# Tuning a nanobody against a putative gamma-glutamylcyclotransferase

The starting design is a 120-residue nanobody that lies across several strands and loops of its target, a putative gamma-glutamylcyclotransferase from leotiomyceta. All structures and binding effects here come from computer-built interfaces, and none was measured.

Target (possibly one domain of the protein): MDSHELSSPSASTELRSPADKMSGQNTCFFYGTLMAPEVFYSVLYGVRIPPKAIRDLHTFTPAILNDHCRHRIRYRDYPAVVPETGYTVRGVYATGLTDDHILKLDRFEGSEYMRVATKVDLMHKVEGREVVREIKDTTVYIFLRHKELDRRSWDFDDFRINKMPMWTRGGLGFGDESRNNSFRND

Starting nanobody: QVQLQESGGGLVQAGGSLRLSCAASGSSGTFYRMGWYRQAPGKQRELVAAINVSGDTEYANSVKGRFTISRDNAANTVYLQMNSLKPEDTAVYYCNVREFNLLGEPSSYWGQGTQVTVSS

Co-folded model of the target and the binder:
């Protein structure tokens, strides 16, 4: 039997098979706040540290996005990436994303970003050196509001240490405004 | 310092072929990515083709099936075979190579460019 013949309505593939709900076949390249596992899990699962069985559904591999540049955004804790020939962005290639996860990520990123197809070089270290293993097709969130860019670089370690706890409280990965919220409500 | 020597550009009639070469020297190791970009007058520089150390390739849609990128890792040289050339392929073609520097950061180096002109 061909798996595509499950007689769904006119959408032909709207059937929500158990495989679609259980396996994540989507991937994404993350270059900012979602590189922090606690932010990633908060957005997808609503908790900072889910059970190991959930964590094991995902892999994270260092990667390079070519011909793009990462910038700070004025008055924001999170970065922007835009196409820019000759520049590179270090980030992570994440796997195991279901269609539902992608919807949550799209909501979290909001209208400031568009998810687009791209290619990344996967890396690992061999004897202390970075080695490129392969090119992978994936998706990336590209920032759309170029006028709001700041030329200063975005500092992931500063985010992780000083700002991330405010991003992961109270299920803050939902809706356009969740990323832009000041969790400090001062 | 990394030095790039490009060759193979020139004038060719539509439908013809050219082969670009770019030899890289001065690296402490193997370039993880080598490629060709092009820039036509009044346009932004764009990727044409790239190849990594393992031989995986990437092509612009406009050149798929007509252009072939290859590399010789021992010679640190990248090639672009351009067949079935069209007037819209007219541009300056730039070699680009990328390596990890001593701090493990990506470093990018550009050639001076070679003119390819395709006459109708």
């Amino acid at each position: 039997m061909d798996s595509h013949e499950l007689s769904s309505p006119s959408a032909s593939t709207e059937l929500r098979s158990p495989a679609d709900k259980m396996s994540g076949q989507n991937t994404c390249f993350f270059y900012g706040t979602l590189m922090a596992p606690e932010v990633f899990y908060s957005v997808l699962y609503g908790v900072r540290i889910p059970p190991k069985a959930i964590r094991d559904l995902h892999t994270f591999t260092p990667a390079i996005l070519n011909d793009h540049c990462r910038h700070r955004i004025r008055y924001r804790d999170y970065p922007a990436v835009v196409p820019e020939t000759g520049y590179t962005v270090r980030g992570v290639y994440a796997t195991g994303l279901t269609d539902d996860h992608i919807l949550k990520l799209d909501r979290f990123e909001g209208s400031e970003y568009m998810r687009v197809a791209t290619k990344v070089d996967l890396m690992h270290k061999v004897e202390g050196r970075e080695v490129v293993r392969e090119i992978k097709d994936t998706t990336v969130y590209i920032f759309l509001r170029h006028k709001e860019l700041d030329r200063r670089s975005w500092d992931f370690d500063d985010f992780r240490i000083n700002k991330m706890p405010m991003w992961t409280r109270g299920g803050l990965g939902f809706g356009d405004e969740s990323r832009n919220n000041s969790f400090r409500n001062d | 310092q990394v030095q790039l020597q490009e060759s193979g550009g020139g004038l060719v009639q539509a439908g013809g072929s050219l082969r670009l070469s770019c030899a890289a020297s001065g690296s402490s190791g193997t370039f993880y990515r080598m490629g060709w970009y092009r820039q036509a007058p009044g346009k932004q520089r764009e990727l044409v083709a790239a190849i990594n150390v393992s031989g995986d390739t990437e092509y612009a849609n406009s050149v798929k099936g007509r252009f072939t990128i290859s590399r010789d890792n021992a010679a640190n040289t990248v090639y672009l075979q351009m067949n079935s050339l069209k007037p819209e392929d007219t541009a300056v073609y730039y070699c680009n190579v990328r390596e990890f520097n001593l701090l493990g950061e990506p470093s990018s180096y550009w050639g001076q460019g070679t003119q390819v002109t395709v006459s109708s």

Numbering runs sequentially along each chain, with no antibody scheme. The nanobody's CDR2 follows the target strand around Arg133 and Ile135. Its Tyr32 and Phe100 cover target Ile64 and Val132, while its Arg33 and Arg98 reach target Asp121 and Asp67. Framework residues Tyr37, Arg45 and Trp110 meet target Thr85.

Each step mutates the incumbent, the best design so far, and is compared with it.

## CDR1 and CDR3 near the target's aspartates

Step 1 is R33Y. In CDR1, Arg33 rests against target Asn66 and forms a salt bridge with Asp121. The model suggests that this leaves affinity much lower than before. The variant cannot be placed reliably, so its contacts are unknown. Tyrosine has no positive charge to offer the aspartate, which is a plausible cause.

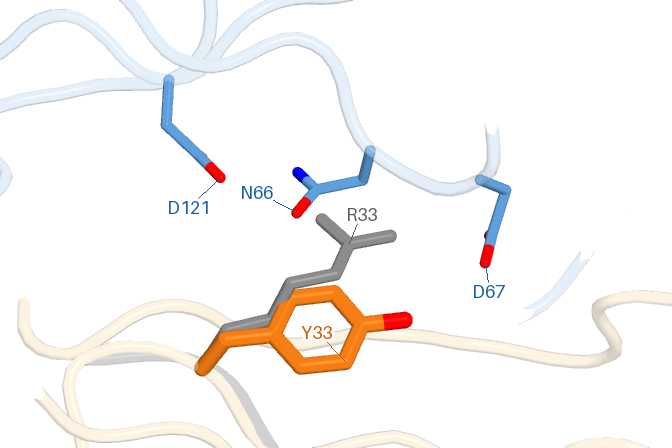
R33Y overlaid on the earlier pose, with the old side chain gray, the new one orange, and target Asn66, Asp67 and Asp121 blue. Here and below, any dashes link polar atoms that lie close in one sampled model; only those that persist from model to model count as bonds in the text.

Step 2 tries G29Y, at a CDR1 glycine with no lasting target contact. Binding drops, per the model. Tyr29 finds no regular partner either, so contacts don't explain the loss. The loop may need glycine's backbone freedom.

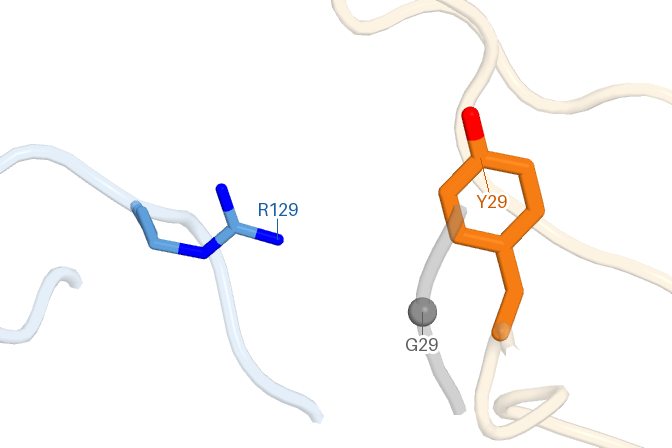
G29Y with target Arg129.

Step 3 combines R98V and P106T in CDR3. Arg98 hydrogen-bonds to target Asn66 and pairs with Asp67, and both it and Pro106 lean on target Thr88. Predicted binding moves sharply downward, and no dependable pose emerges. Valine cannot replace arginine's polar interactions, making it the obvious suspect, but the proline mutation could also contribute.

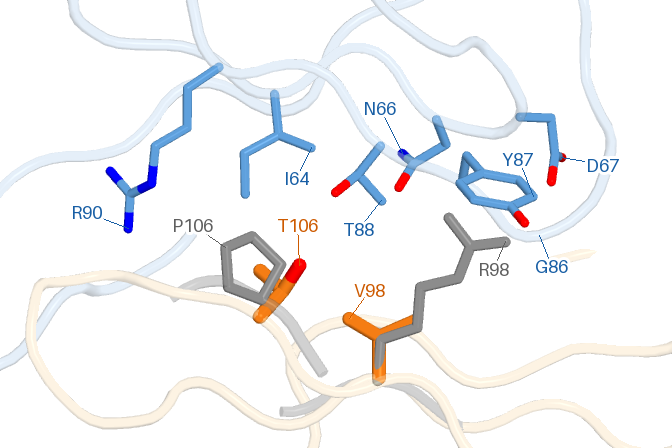
R98V and P106T overlaid on the earlier pose, near target Asn66, Asp67 and Thr88.

## CDR2 along the strand edge

Step 4 pairs S54I with S108A. Ser54 in CDR2 hydrogen-bonds to the backbone of target Arg133, while Ser108 in CDR3 only grazes target Gly86. The model puts affinity far below the incumbent's and cannot settle on a placement. An isoleucine side chain cannot make that hydrogen bond, which may matter, though the two mutations aren't separated.

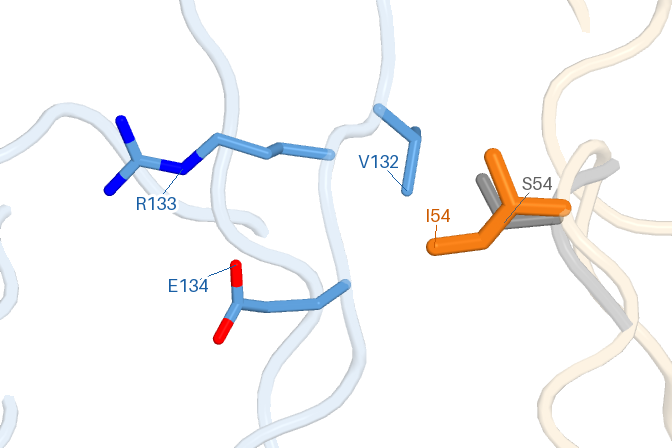
S54I beside target Val132, Arg133 and Glu134.

Step 5 tries S54N alone, replacing the same partner of the Arg133 backbone. Binding holds steady, per the model. Asn54 keeps the hydrogen bond, although the nanobody's Asp56 loses its own to the backbone of target Ile135. A small polar residue seems adequate here. Serine stays.

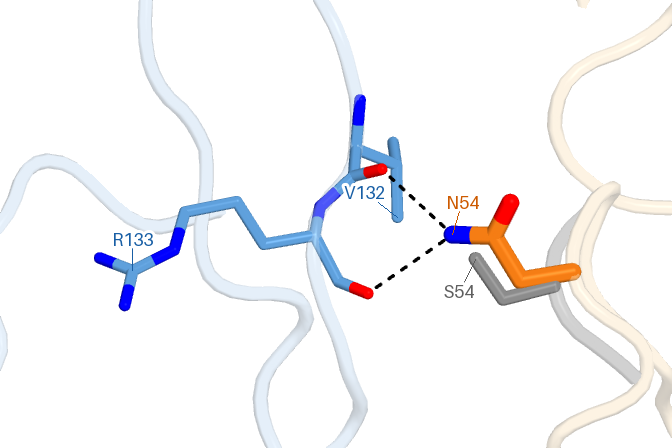
S54N beside target Val132 and Arg133.

## The loops around Ile64 and Arg90

Step 6 makes T30E and P106I. Thr30 in CDR1 has no consistent target contact, and Pro106 sits against target Thr88. Relative to the incumbent, computed binding moves upward. Glu30 remains unengaged, while Ile106 touches both Thr88 and target Ile64. Extra hydrophobic contact is a reasonable explanation, but neither mutation is tested alone. Both enter the new incumbent.

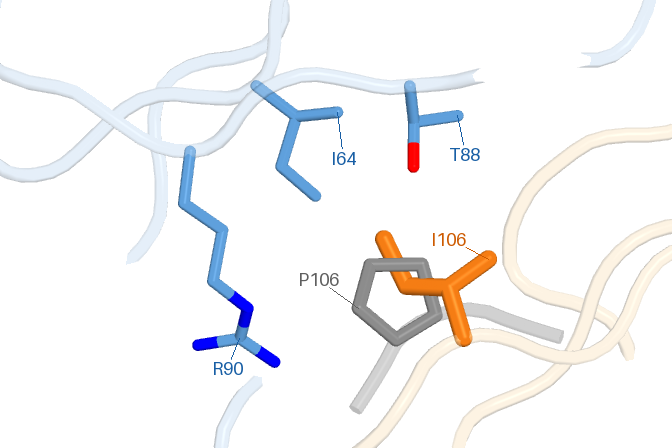
P106I with target Ile64, Thr88 and Arg90.

Step 7 combines E58N and G104N. Glu58 in CDR2 lies against target Lys119, and the backbone of Gly104 in CDR3 hydrogen-bonds to target Arg90. The model suggests that affinity stays about where it was. Both interactions survive, and Asn104 adds contact with target Glu130. The nanobody's Arg33 switches its salt bridge from Asp121 to Asp67, and its Asn52 slips off Val132. Gains and losses may cancel, and neither mutation is kept.

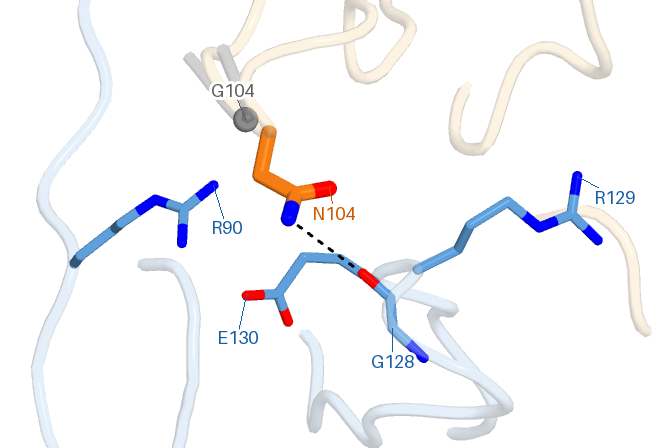
G104N with target Arg90, Arg129 and Glu130.

Step 8 tries D56E with F100N. Asp56 touches target Glu134 and Ile135 and bonds to the latter's backbone. Phe100, in the incumbent, covers target Ile64 and Glu130. Modelled binding holds roughly level. Glu56 does what aspartate did, while Asn100 trades the ring's contacts for hydrogen bonds involving target Arg129 and the Glu130 backbone. The nanobody's Asn52 again leaves Val132. The polar bonds may offset the lost packing, but the incumbent stands.

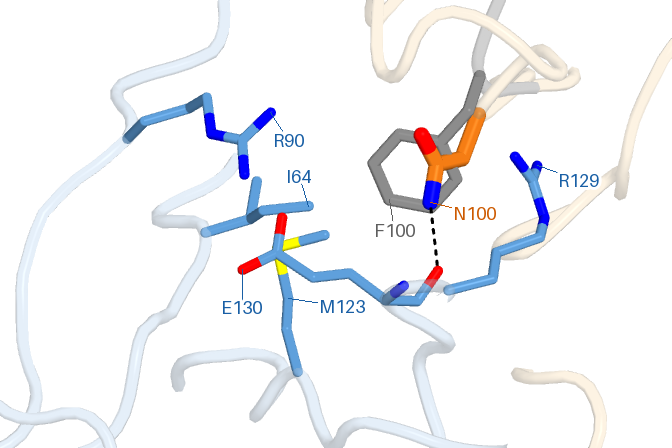
F100N with target Ile64, Arg129 and Glu130.

## The Gly86 rim and the Asn66 patch

Step 9 introduces E30D and S108D. Glu30 has no regular target partner, and Ser108 just brushes target Gly86. Per the model, binding moves steeply downward, with no trustworthy pose. Such slight original contacts don't explain this. A new charge at the rim or an altered loop shape could be responsible.

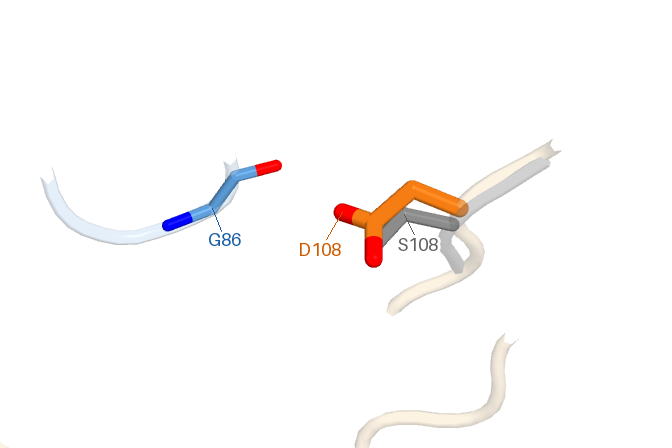
S108D beside target Gly86.

Step 10 is R33S, replacing the arginine that meets target Asn66 and Asp121. The model suggests much weaker affinity and gives no reliable placement. Serine is small, so excess bulk cannot be the common problem with tyrosine. Lost charge and reach would fit both.

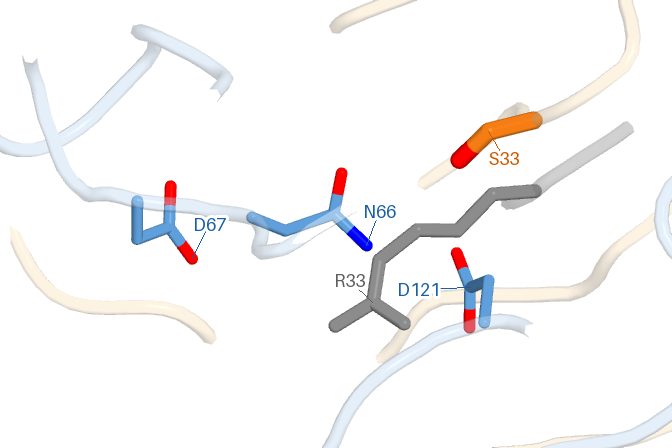
R33S with target Asn66, Asp67 and Asp121.

Step 11 tries S108Y, at the serine skimming target Gly86. Binding falls, per the model. Tyr108 makes hardly more contact, while the nanobody's Asn52, Ile106 and Trp110 lose touch with target Val132, Thr88 and Thr85, respectively. The ring may shift the nanobody without gaining anything, though those losses need not be the cause.

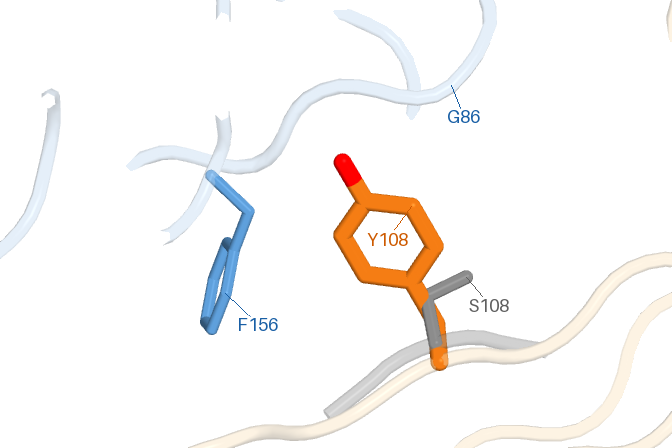
S108Y near target Gly86 and Phe156, with the old binder overlaid on the new pose.

Step 12 is R33I, again at the residue that touches target Asn66 and pairs with Asp121. Predicted binding moves far downward, and the placement is uncertain. Aromatic, small polar and aliphatic replacements now share this result, suggesting that this acidic patch needs a long, positive side chain.

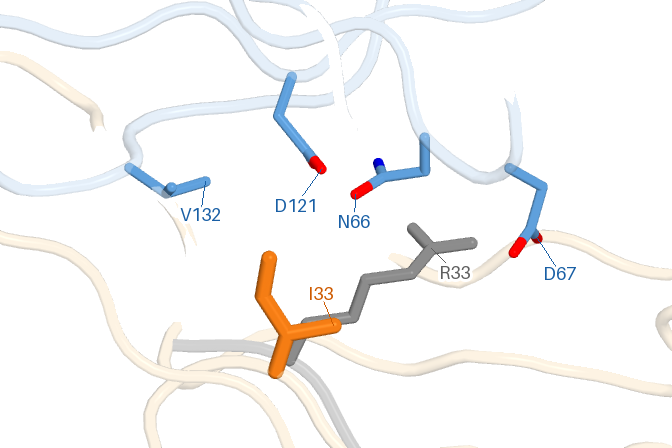
R33I overlaid on the earlier pose, with target Asn66, Asp67, Asp121 and Val132.

## CDR2 and the Val132 to Ile135 stretch

Step 13 pairs T57A with S107L. Thr57 in CDR2 makes only glancing contact with target Ile135, and Ser107 in CDR3 has no stable partner. The model suggests higher affinity than before. Ala57 still only grazes Ile135, and Leu107 stays unengaged. The same contacts lost in step 11 disappear here too, so they are a poor guide to either outcome. The gain is unexplained by contacts and might reflect loop conformation. Both mutations are carried forward.

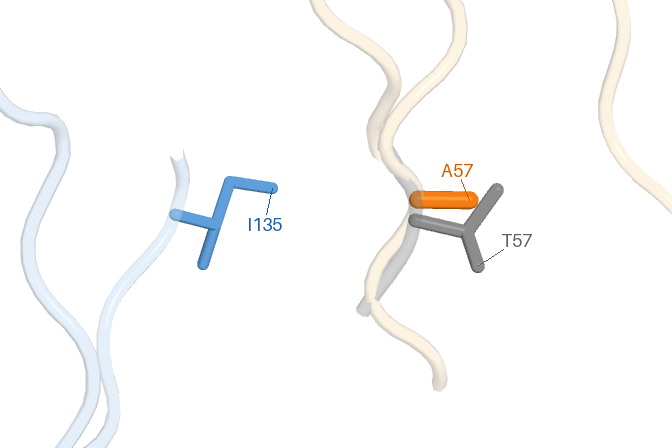
T57A beside target Ile135.

Step 14 tries N52I in CDR2, where the incumbent's Asn52 hydrogen-bonds to the backbone of target Arg133. Binding rises, per the model. Ile52 gives up that bond and nestles against target Val132, Arg133, Glu134 and Ile135, while the nanobody's Arg33 gains close contact with Asp121. This is a lone mutation, so the credit is its own. A branched hydrocarbon probably suits the surface around the target's valine and isoleucine better than an amide does. It joins the incumbent.

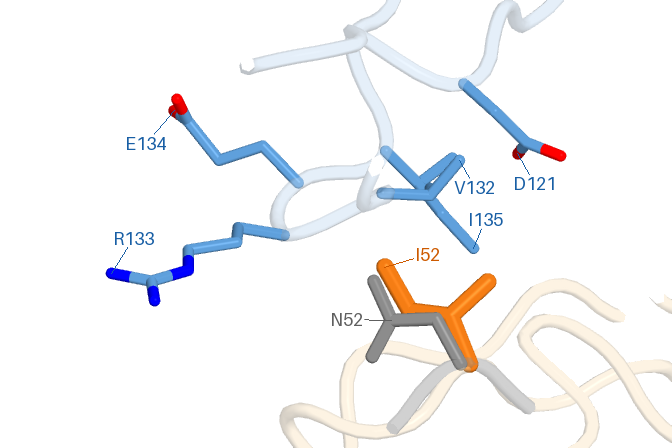
N52I with target Asp121 and the stretch from Val132 to Ile135.

## CDR3 and the interface margins

Step 15 combines R98T and E105Y in CDR3. Arg98 bonds to target Asn66 and Asp67, while Glu105 lightly touches target Arg90. Computed binding moves downward. Neither replacement holds a target contact, and the nanobody's Arg33 loses its snug fit against Asp121. As in step 3, losing arginine's charge and reach is a likely cause, but a second mutation again clouds the attribution.

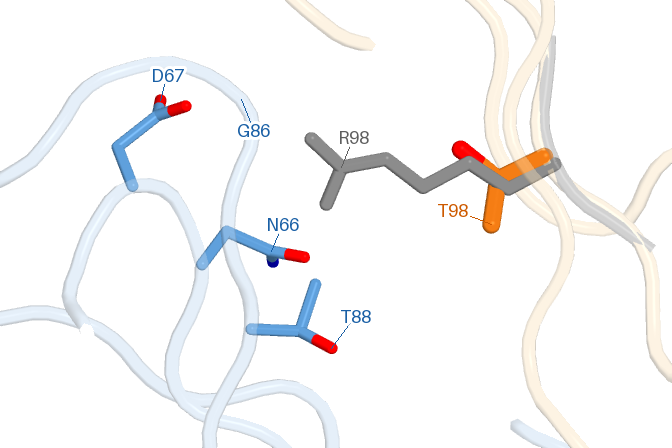
R98T with target Asn66, Asp67, Gly86 and Thr88.

Step 16 is N101D, at a CDR3 position with no persistent target contact. The model leaves affinity essentially where it was. Asp101 is also unengaged, so its charge probably faces solvent. It is not kept.

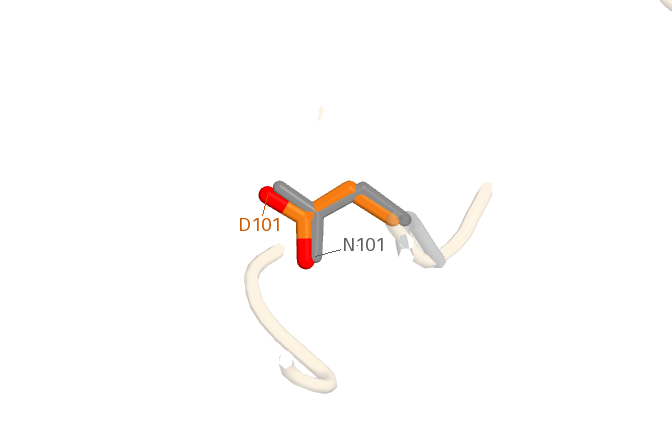
N101D, with no target residue near enough to draw.

Step 17 tries V53T, at a CDR2 valine that makes no steady contact with the target. Predicted binding is about unchanged. Threonine has a similar shape and likewise finds no partner, which probably explains the indifference. Valine stays.

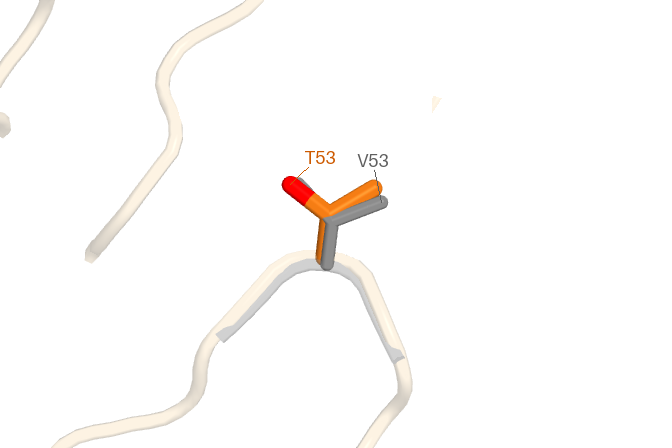
V53T, with no target residue close enough to show.

## What this target wants

The best design is the incumbent from step 14, carrying T30E, N52I, T57A, P106I and S107L. Its interface is modelled with confidence, and its predicted binding is far better than the starting design's.

Final nanobody: QVQLQESGGGLVQAGGSLRLSCAASGSSGEFYRMGWYRQAPGKQRELVAAIIVSGDAEYANSVKGRFTISRDNAANTVYLQMNSLKPEDTAVYYCNVREFNLLGEILSYWGQGTQVTVSS

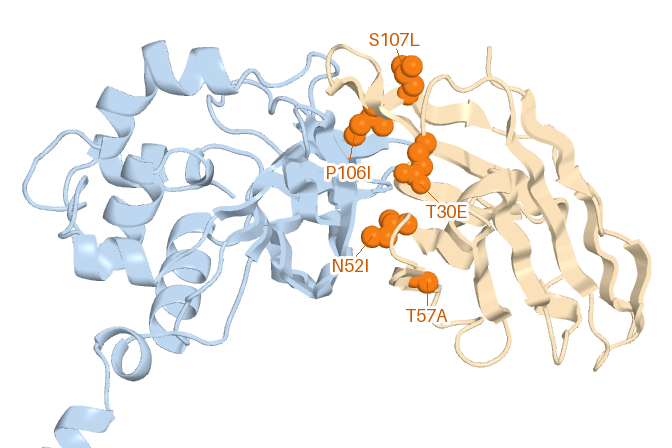
The final complex, with the target pale blue, the nanobody pale orange and the mutated side chains as orange spheres.

The predictions favor long, positive side chains facing the target's aspartates: Arg33 toward Asp121, and Arg98 toward Asp67 and Asn66. The evidence is strongest for Arg33, which was replaced on its own.

Along the target's Val132 to Ile135 stretch, they favor hydrophobic Ile52 beside polar residues at nanobody positions 54 and 56 that can bond to the target backbone. Around target Ile64, the final design places Tyr32, Phe100 and Ile106, although Phe100 appears replaceable and Ile106 was only tested in a pair. Its Tyr37 and Arg45 hold the target's Asp67 and Thr85 region, but were never varied. Glu30, Ala57 and Leu107 come from favorable pairs without a clear interface role.

The predictions argue against removing either Arg33 or Arg98, and against tyrosine at nanobody position 29 or 108. Isoleucine at 54 is suspect, and since every variant that changes Ser108 is predicted to bind less well, that serine is best left alone.